Designing an antibody against a DUF3219 protein

The target is a DUF3219 domain-containing protein from Bacillales, and its site spans helix, strands and loops.

Target sequence: MVKEMKLNDHTFELTGFEEREENGRLVVSVKFNVTSEEYHDVTTLLYEEVFNISVPEKDMKFKGVITNYLTSLDNLYEDGQTGEYQVTFTEIE

Starting antibody Fv: VH: QVQLQQSGPRLVRPSQTLSLTCAISGDSLNSFGVTWNWIRQSPSRGLEWLGYTLQFPFVLNDYAVSVKSRITVNPDTSRNQFTLQLNSVTPEDTALYYCARFSPPFPGQYWGQGTLVTVSS VL: QSALTQPASVSGSPGQSITISCTGTSSDVGSYDYVSWYQQHPDKAPKVLLYYNYLRPSGVSSRFSGSKSGNTASLTISGLQAEDQADYHCSSKLDGFKRVFGGGTKLTVL

Binder residues are marked HC (heavy chain) or LC (light chain); unmarked residues are the target's. Numbering is sequential along each chain, not by an antibody scheme.

At the start, HC loops cover helical H40, T43 and Y47 and a patch formed by Y69, T71, L73 and Y85. LC loops meet acidic E48 and E49, nonpolar V50, V65 and I92, and basic R25 and K63.

Every structure and effect here is computed rather than measured, resting on how a prediction model rates the interface. Each step modifies the reference, meaning the best design so far.

Problem: Do HC P105S and LC K93R push affinity up or down?

Solution: Down, by prediction. HC S105 keeps proline's contact with T67. LC R93 turns lysine's simple contact with E49 into a salt bridge and hydrogen-bonds to the Y47 backbone. These contacts do not explain the loss; proline's rigidity may matter.

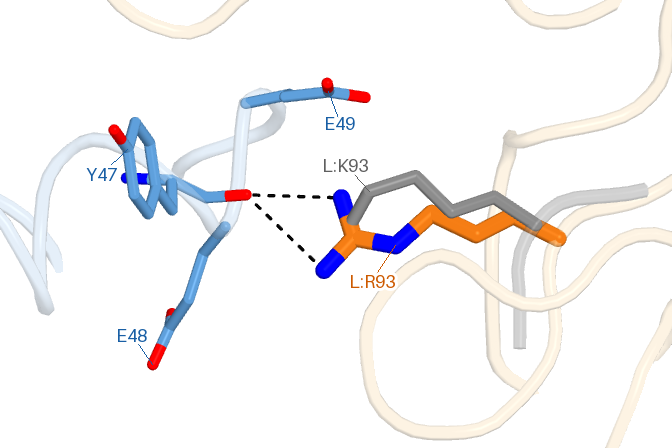
LC K93R near Y47, E48 and E49, with the old side chain gray, the new one orange and target residues blue. These views use one predicted model apiece and draw its polar contacts as dashes; some don't hold up in repeat predictions, and the text doesn't count them.

Problem: How does HC F58Y with HC P105A compare with the reference?

Solution: Its predicted affinity falls short. HC F58 rests against H40, T43 and Y47, whereas the more polar tyrosine lets go of H40. HC A105 still meets T67, though it may loosen the loop.

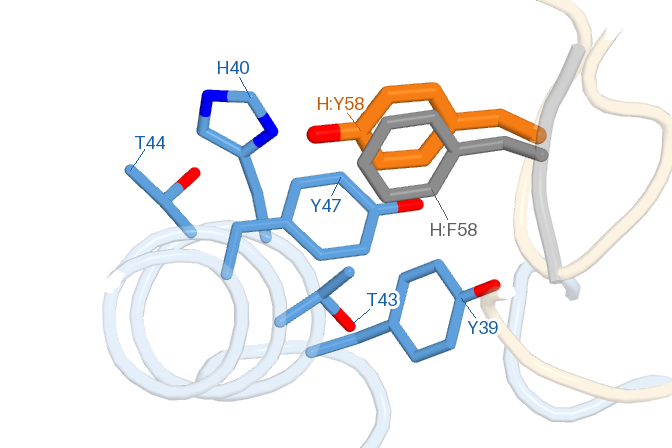
HC F58Y near Y39, H40, T43, T44 and Y47.

Problem: How do HC F58E and LC Y54W change binding?

Solution: They leave modelled binding about as is, and neither is kept. HC E58 trades aromatic packing for a graze of H40 and Y47, while the larger LC W54 extends from I92 to E93. A loss and a gain may cancel.

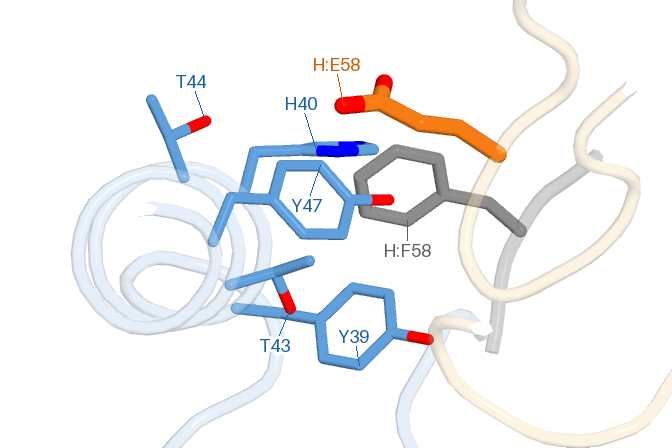
HC F58E near Y39, H40, T43, T44 and Y47.

Problem: What verdict do HC L60D and LC D33Q earn?

Solution: Unfavourable; predicted binding drops sharply. The LC substitution removes a salt bridge to K63 and contact with I92, and the HC one ends a faint touch on Y47. The antibody shifts, and LC Y34 loses its hydrogen bond to the E48 backbone.

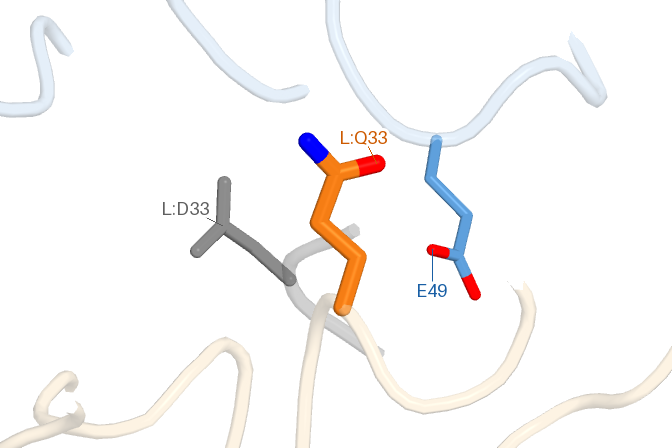
LC D33Q near E49, with the old binder laid onto the new pose.

Problem: Consider HC F58H with LC L55E. Is binding raised, lowered or preserved?

Solution: Greatly lowered, in the model. HC H58 keeps only H40, and LC E55 swaps packing against R25 and I92 for a salt bridge to R25. HC F56 also leaves L73. The charge pair apparently cannot repay the lost nonpolar contact.

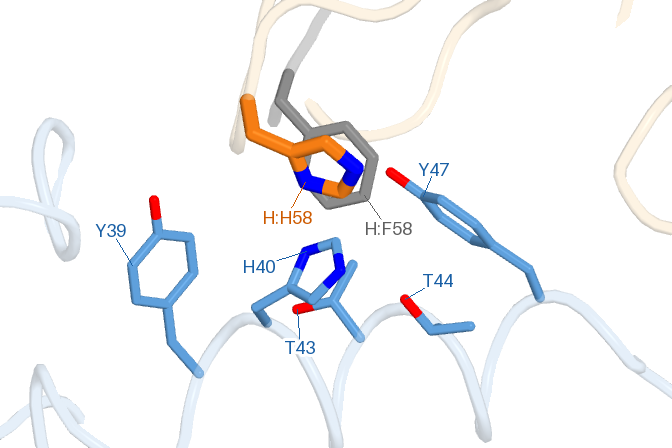
HC F58H near Y39, H40, T43, T44 and Y47.

Problem: HC P105M with LC K93T: keep, cut or indifferent?

Solution: Cut; computed binding worsens greatly. Flexible methionine replaces the proline on T67, and short threonine replaces the lysine reaching E49. No reliable complex emerges, so the new contacts are unknown.

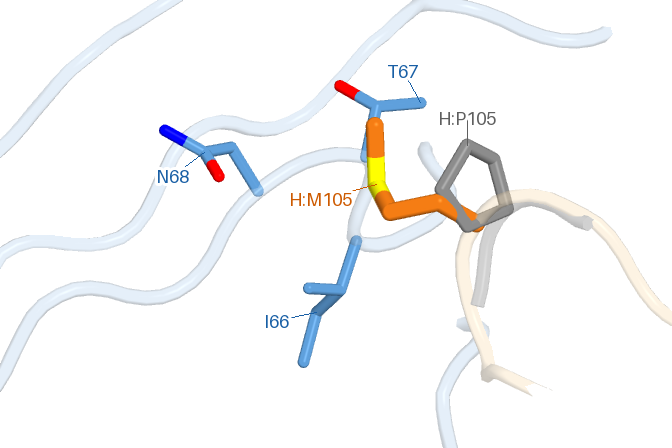
HC P105M near I66, T67 and N68, with the variant laid onto the earlier pose.

Problem: Which way do HC P105D and LC Y34H move affinity?

Solution: Down, the model predicts. LC H34 stays on V50 but hydrogen-bonds to E49 instead of the E48 backbone, while LC K93 leaves E49. HC D105 retains T67, though an added acid may suit this partly acidic site poorly.

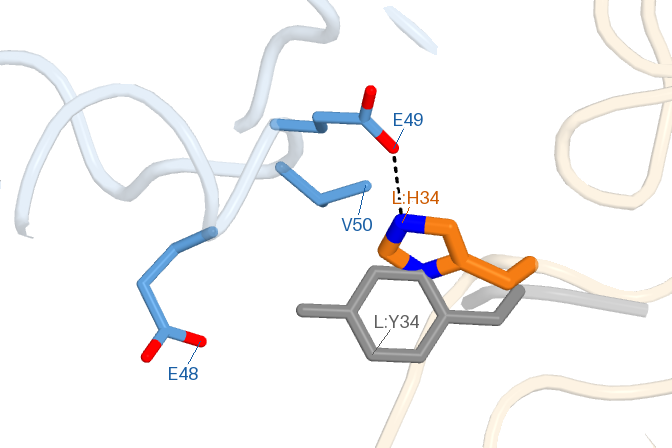
LC Y34H near E48, E49 and V50.

Problem: How does HC L60I with LC Y34R stand against the reference?

Solution: Far below it in predicted affinity, with no dependable placement. HC L60 only brushes Y47, whereas LC Y34 holds V50 and the E48 backbone. Losing the tyrosine seems the likelier cause, but it is not tested alone.

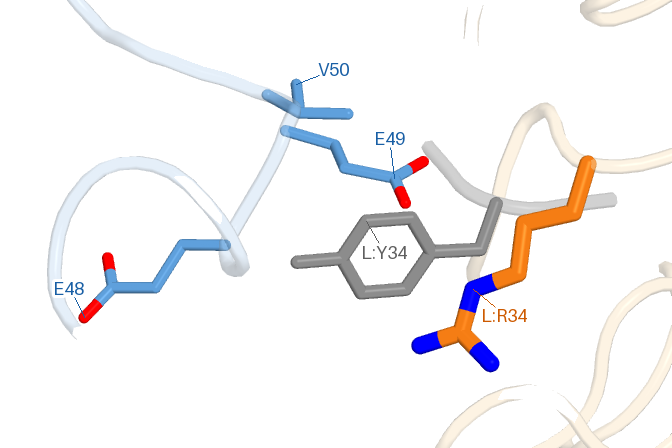
LC Y34R near E48, E49 and V50.

Problem: What do HC F58M and LC D33W do to binding?

Solution: They severely erode predicted binding. One removes the ring lying on the helix; the other puts a bulky ring in place of the acid paired with K63. The modelled complex is too uncertain to interpret.

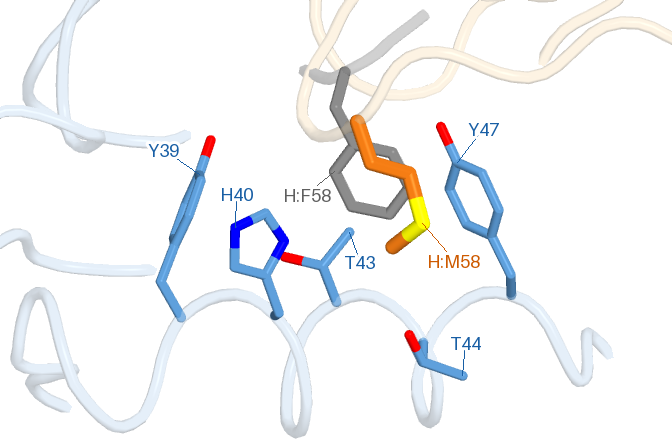
HC F58M near Y39, H40, T43, T44 and Y47.

Problem: What is the verdict on HC F56D with HC F58Y?

Solution: Unfavourable; modelled binding falls steeply. HC D56 gives up L73 to touch Y47 and hydrogen-bond to Y39. The antibody moves, HC Y58 disengages, and HC P57 leaves T43 and Y47, suggesting that this loop needs a hydrophobic anchor.

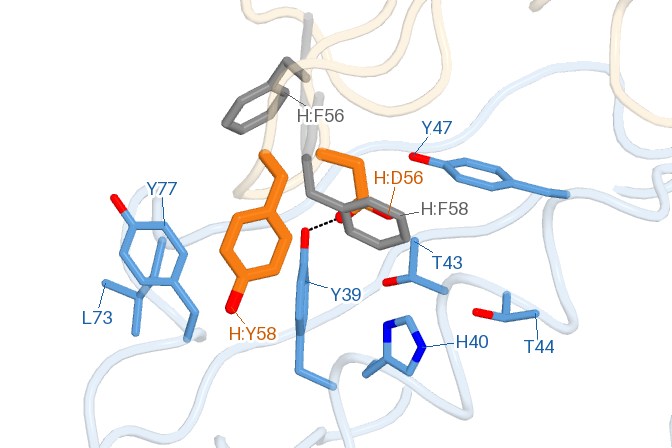
HC F58Y and HC F56D near Y39, H40, T43, T44, Y47, L73 and Y77.

Problem: Take HC L54K with LC D33P. Does the pair raise, lower or preserve binding?

Solution: It raises predicted binding and becomes the reference. HC K54 hydrogen-bonds to Y47, which leucine only grazes. LC P33 forfeits the K63 salt bridge but rests on V50 and I92 and removes a negative charge near E93, plausibly easing repulsion. LC Y52 gains a hydrogen bond to the I66 backbone.

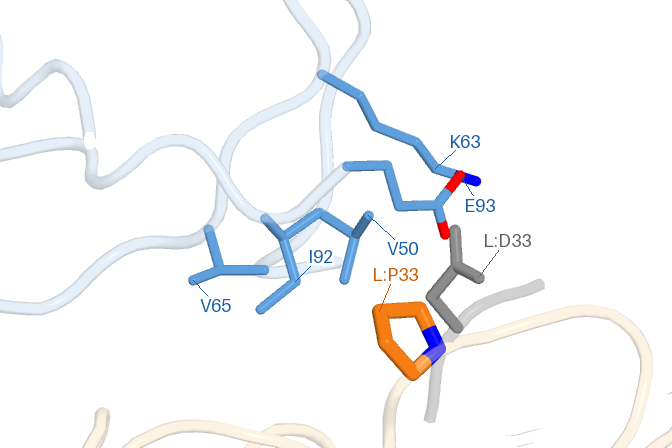
LC D33P near V50, K63, V65, I92 and E93.

Problem: What is the call on HC K54L with HC P104V: keep, cut or indifferent?

Solution: Keep; computed binding improves, giving a new reference. Restoring HC L54 sacrifices the Y47 hydrogen bond. Where HC P104 only skims E49, branched valine nestles among Y47, E49, I66 and Y69, and LC K93 gains a salt bridge to E49. Better filling of the site's centre may outweigh the lost bond.

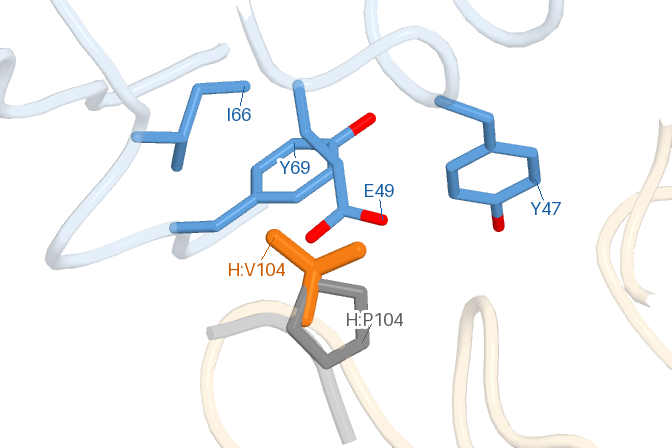
HC P104V near Y47, E49, I66 and Y69.

Problem: Do HC F58D and LC P33E send affinity up or down?

Solution: Far down, by prediction. HC D58 hydrogen-bonds to H40 but drops T43, while LC E33 abandons V50 and scarcely reaches K63. HC V104 also loses Y69. Acids seem poor replacements for this packing.

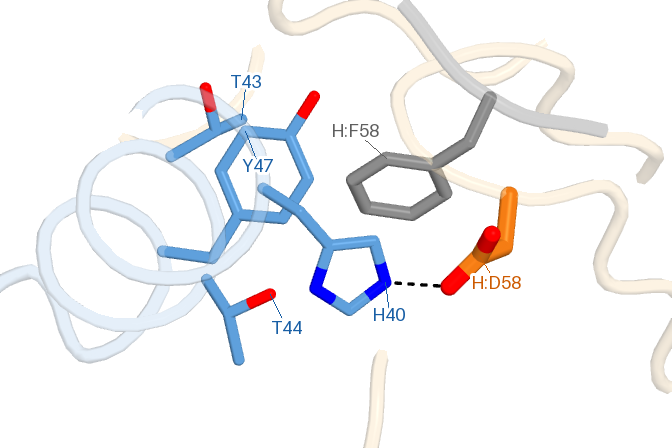
HC F58D near H40, T43, T44 and Y47.

Problem: How does HC F32L with LC K93N compare with the reference?

Solution: Its predicted affinity falls far short, and no trustworthy arrangement is found. Gone are the ring spanning T43, Y69, T71, L73 and Y85 and the lysine linking E49 and the Y47 backbone. Either loss could be responsible.

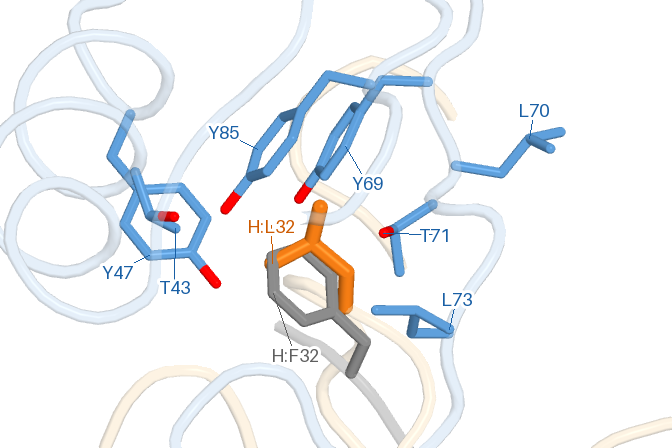
HC F32L near T43, Y47, Y69, L70, T71, L73 and Y85.

Problem: Briefly, how do HC F32N and HC F58Y change binding?

Solution: They boost modelled binding, and both enter the reference. HC N32 exchanges broad packing for hydrogen bonds to Y47 and Y69, its amide suiting these tyrosines. HC Y58 leaves H40 and T43 and merely brushes T44, while HC F56 gains Y39 and T43. The benefit may come from this joint rearrangement.

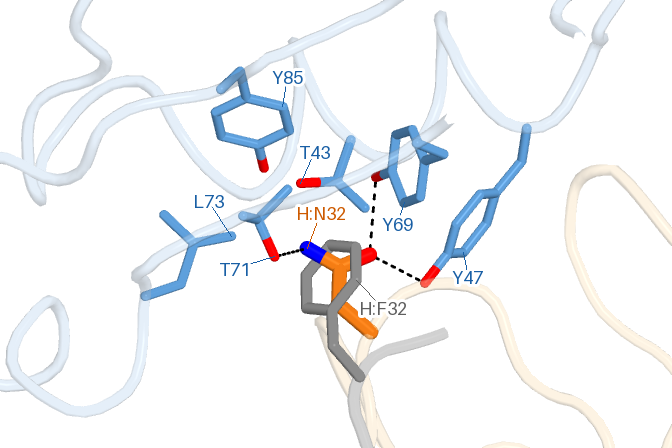
HC F32N near T43, Y47, Y69, T71, L73 and Y85.

Problem: What verdict fits LC S31Y with LC P33L?

Solution: Unfavourable; expected binding declines greatly. LC S31 lightly touches K63 and LC P33 sits on V50, but neither larger replacement holds the target. HC contacts with the helix also slip, so the disturbance seems to spread.

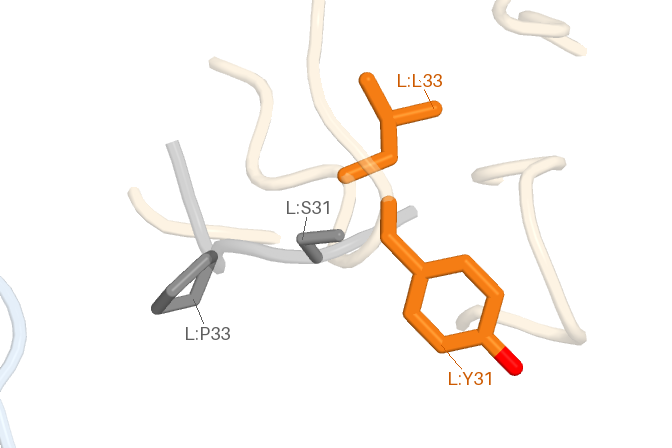
LC P33L and LC S31Y, with the old binder laid onto the new pose and no target residue close enough to draw.

Problem: Consider HC F106Q with LC Y51H. Does binding rise, fall or hold?

Solution: It falls heavily in the model. Both original rings only graze T67, and their replacements make no lasting contact. That hardly explains so large a loss. The rings may brace the binding loops, since HC N32 also loses its bond to Y69.

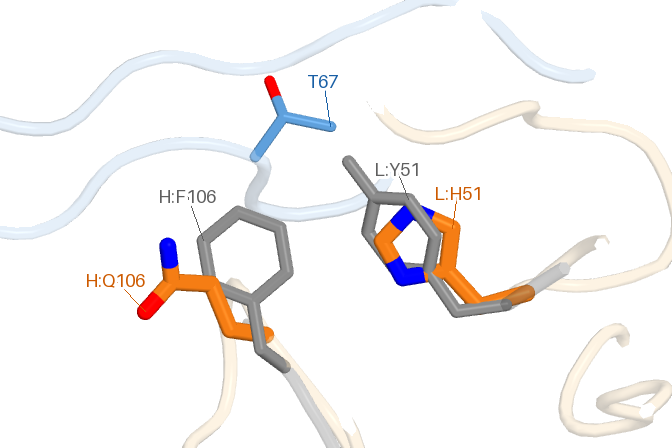
LC Y51H and HC F106Q near T67.

Problem: HC N32L with HC L54Q: keep, cut or indifferent?

Solution: Cut; predicted binding worsens. HC L32 lies against Y69, T71 and L73 but cannot make asparagine's hydrogen bonds. HC Q54 replaces packing on Y47 with a hydrogen bond, apparently too little compensation as HC F56 leaves T43 and HC P57 leaves H40.

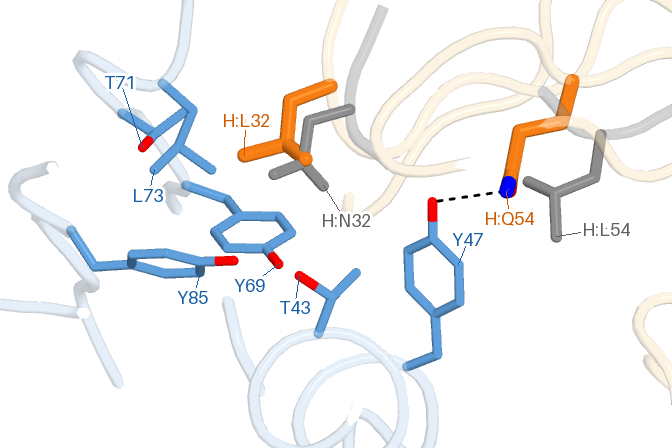
HC N32L and HC L54Q near T43, Y47, Y69, T71, L73 and Y85.

The best design carries HC F32N, HC F58Y, HC P104V and LC D33P. It is predicted to bind far better than the start, with a confidently modelled interface.

Final sequence: VH: QVQLQQSGPRLVRPSQTLSLTCAISGDSLNSNGVTWNWIRQSPSRGLEWLGYTLQFPYVLNDYAVSVKSRITVNPDTSRNQFTLQLNSVTPEDTALYYCARFSVPFPGQYWGQGTLVTVSS VL: QSALTQPASVSGSPGQSITISCTGTSSDVGSYPYVSWYQQHPDKAPKVLLYYNYLRPSGVSSRFSGSKSGNTASLTISGLQAEDQADYHCSSKLDGFKRVFGGGTKLTVL

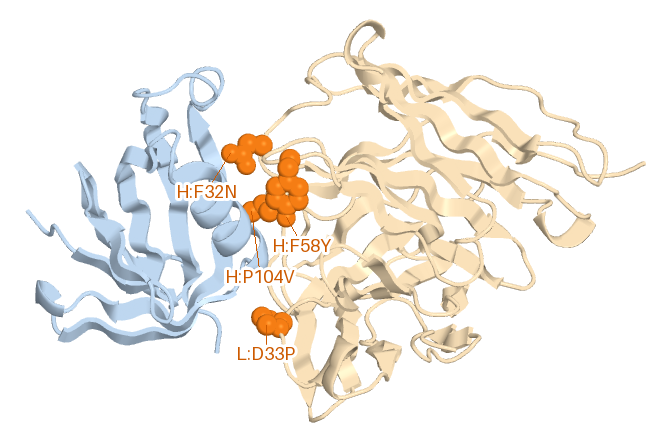
The whole final complex, with the target pale blue, the binder pale orange and side chains that differ from the start as orange spheres.

The predictions favor a binder that surrounds Y47, E49 and Y69. In the heavy chain, that means an amide at HC 32 to bond with both tyrosines, a branched nonpolar residue at HC 104 against I66 and Y69, and hydrophobic HC F56 and HC P57 along the helix. HC 58 accepts tyrosine alongside HC N32, contributing little direct contact.

In the light chain, they favor compact proline at LC 33 on V50, tyrosines at LC 34 and LC 52 that both pack and hydrogen-bond around E48, E49 and I66, lysine at LC 93 opposite E49, and leucine at LC 55 against R25 and I92.

They disfavor trading nonpolar packing for acids, replacing HC P105, and stripping out the rings of HC F106 and LC Y51 together. Because the substitutions come in pairs, each single-position preference remains an inference.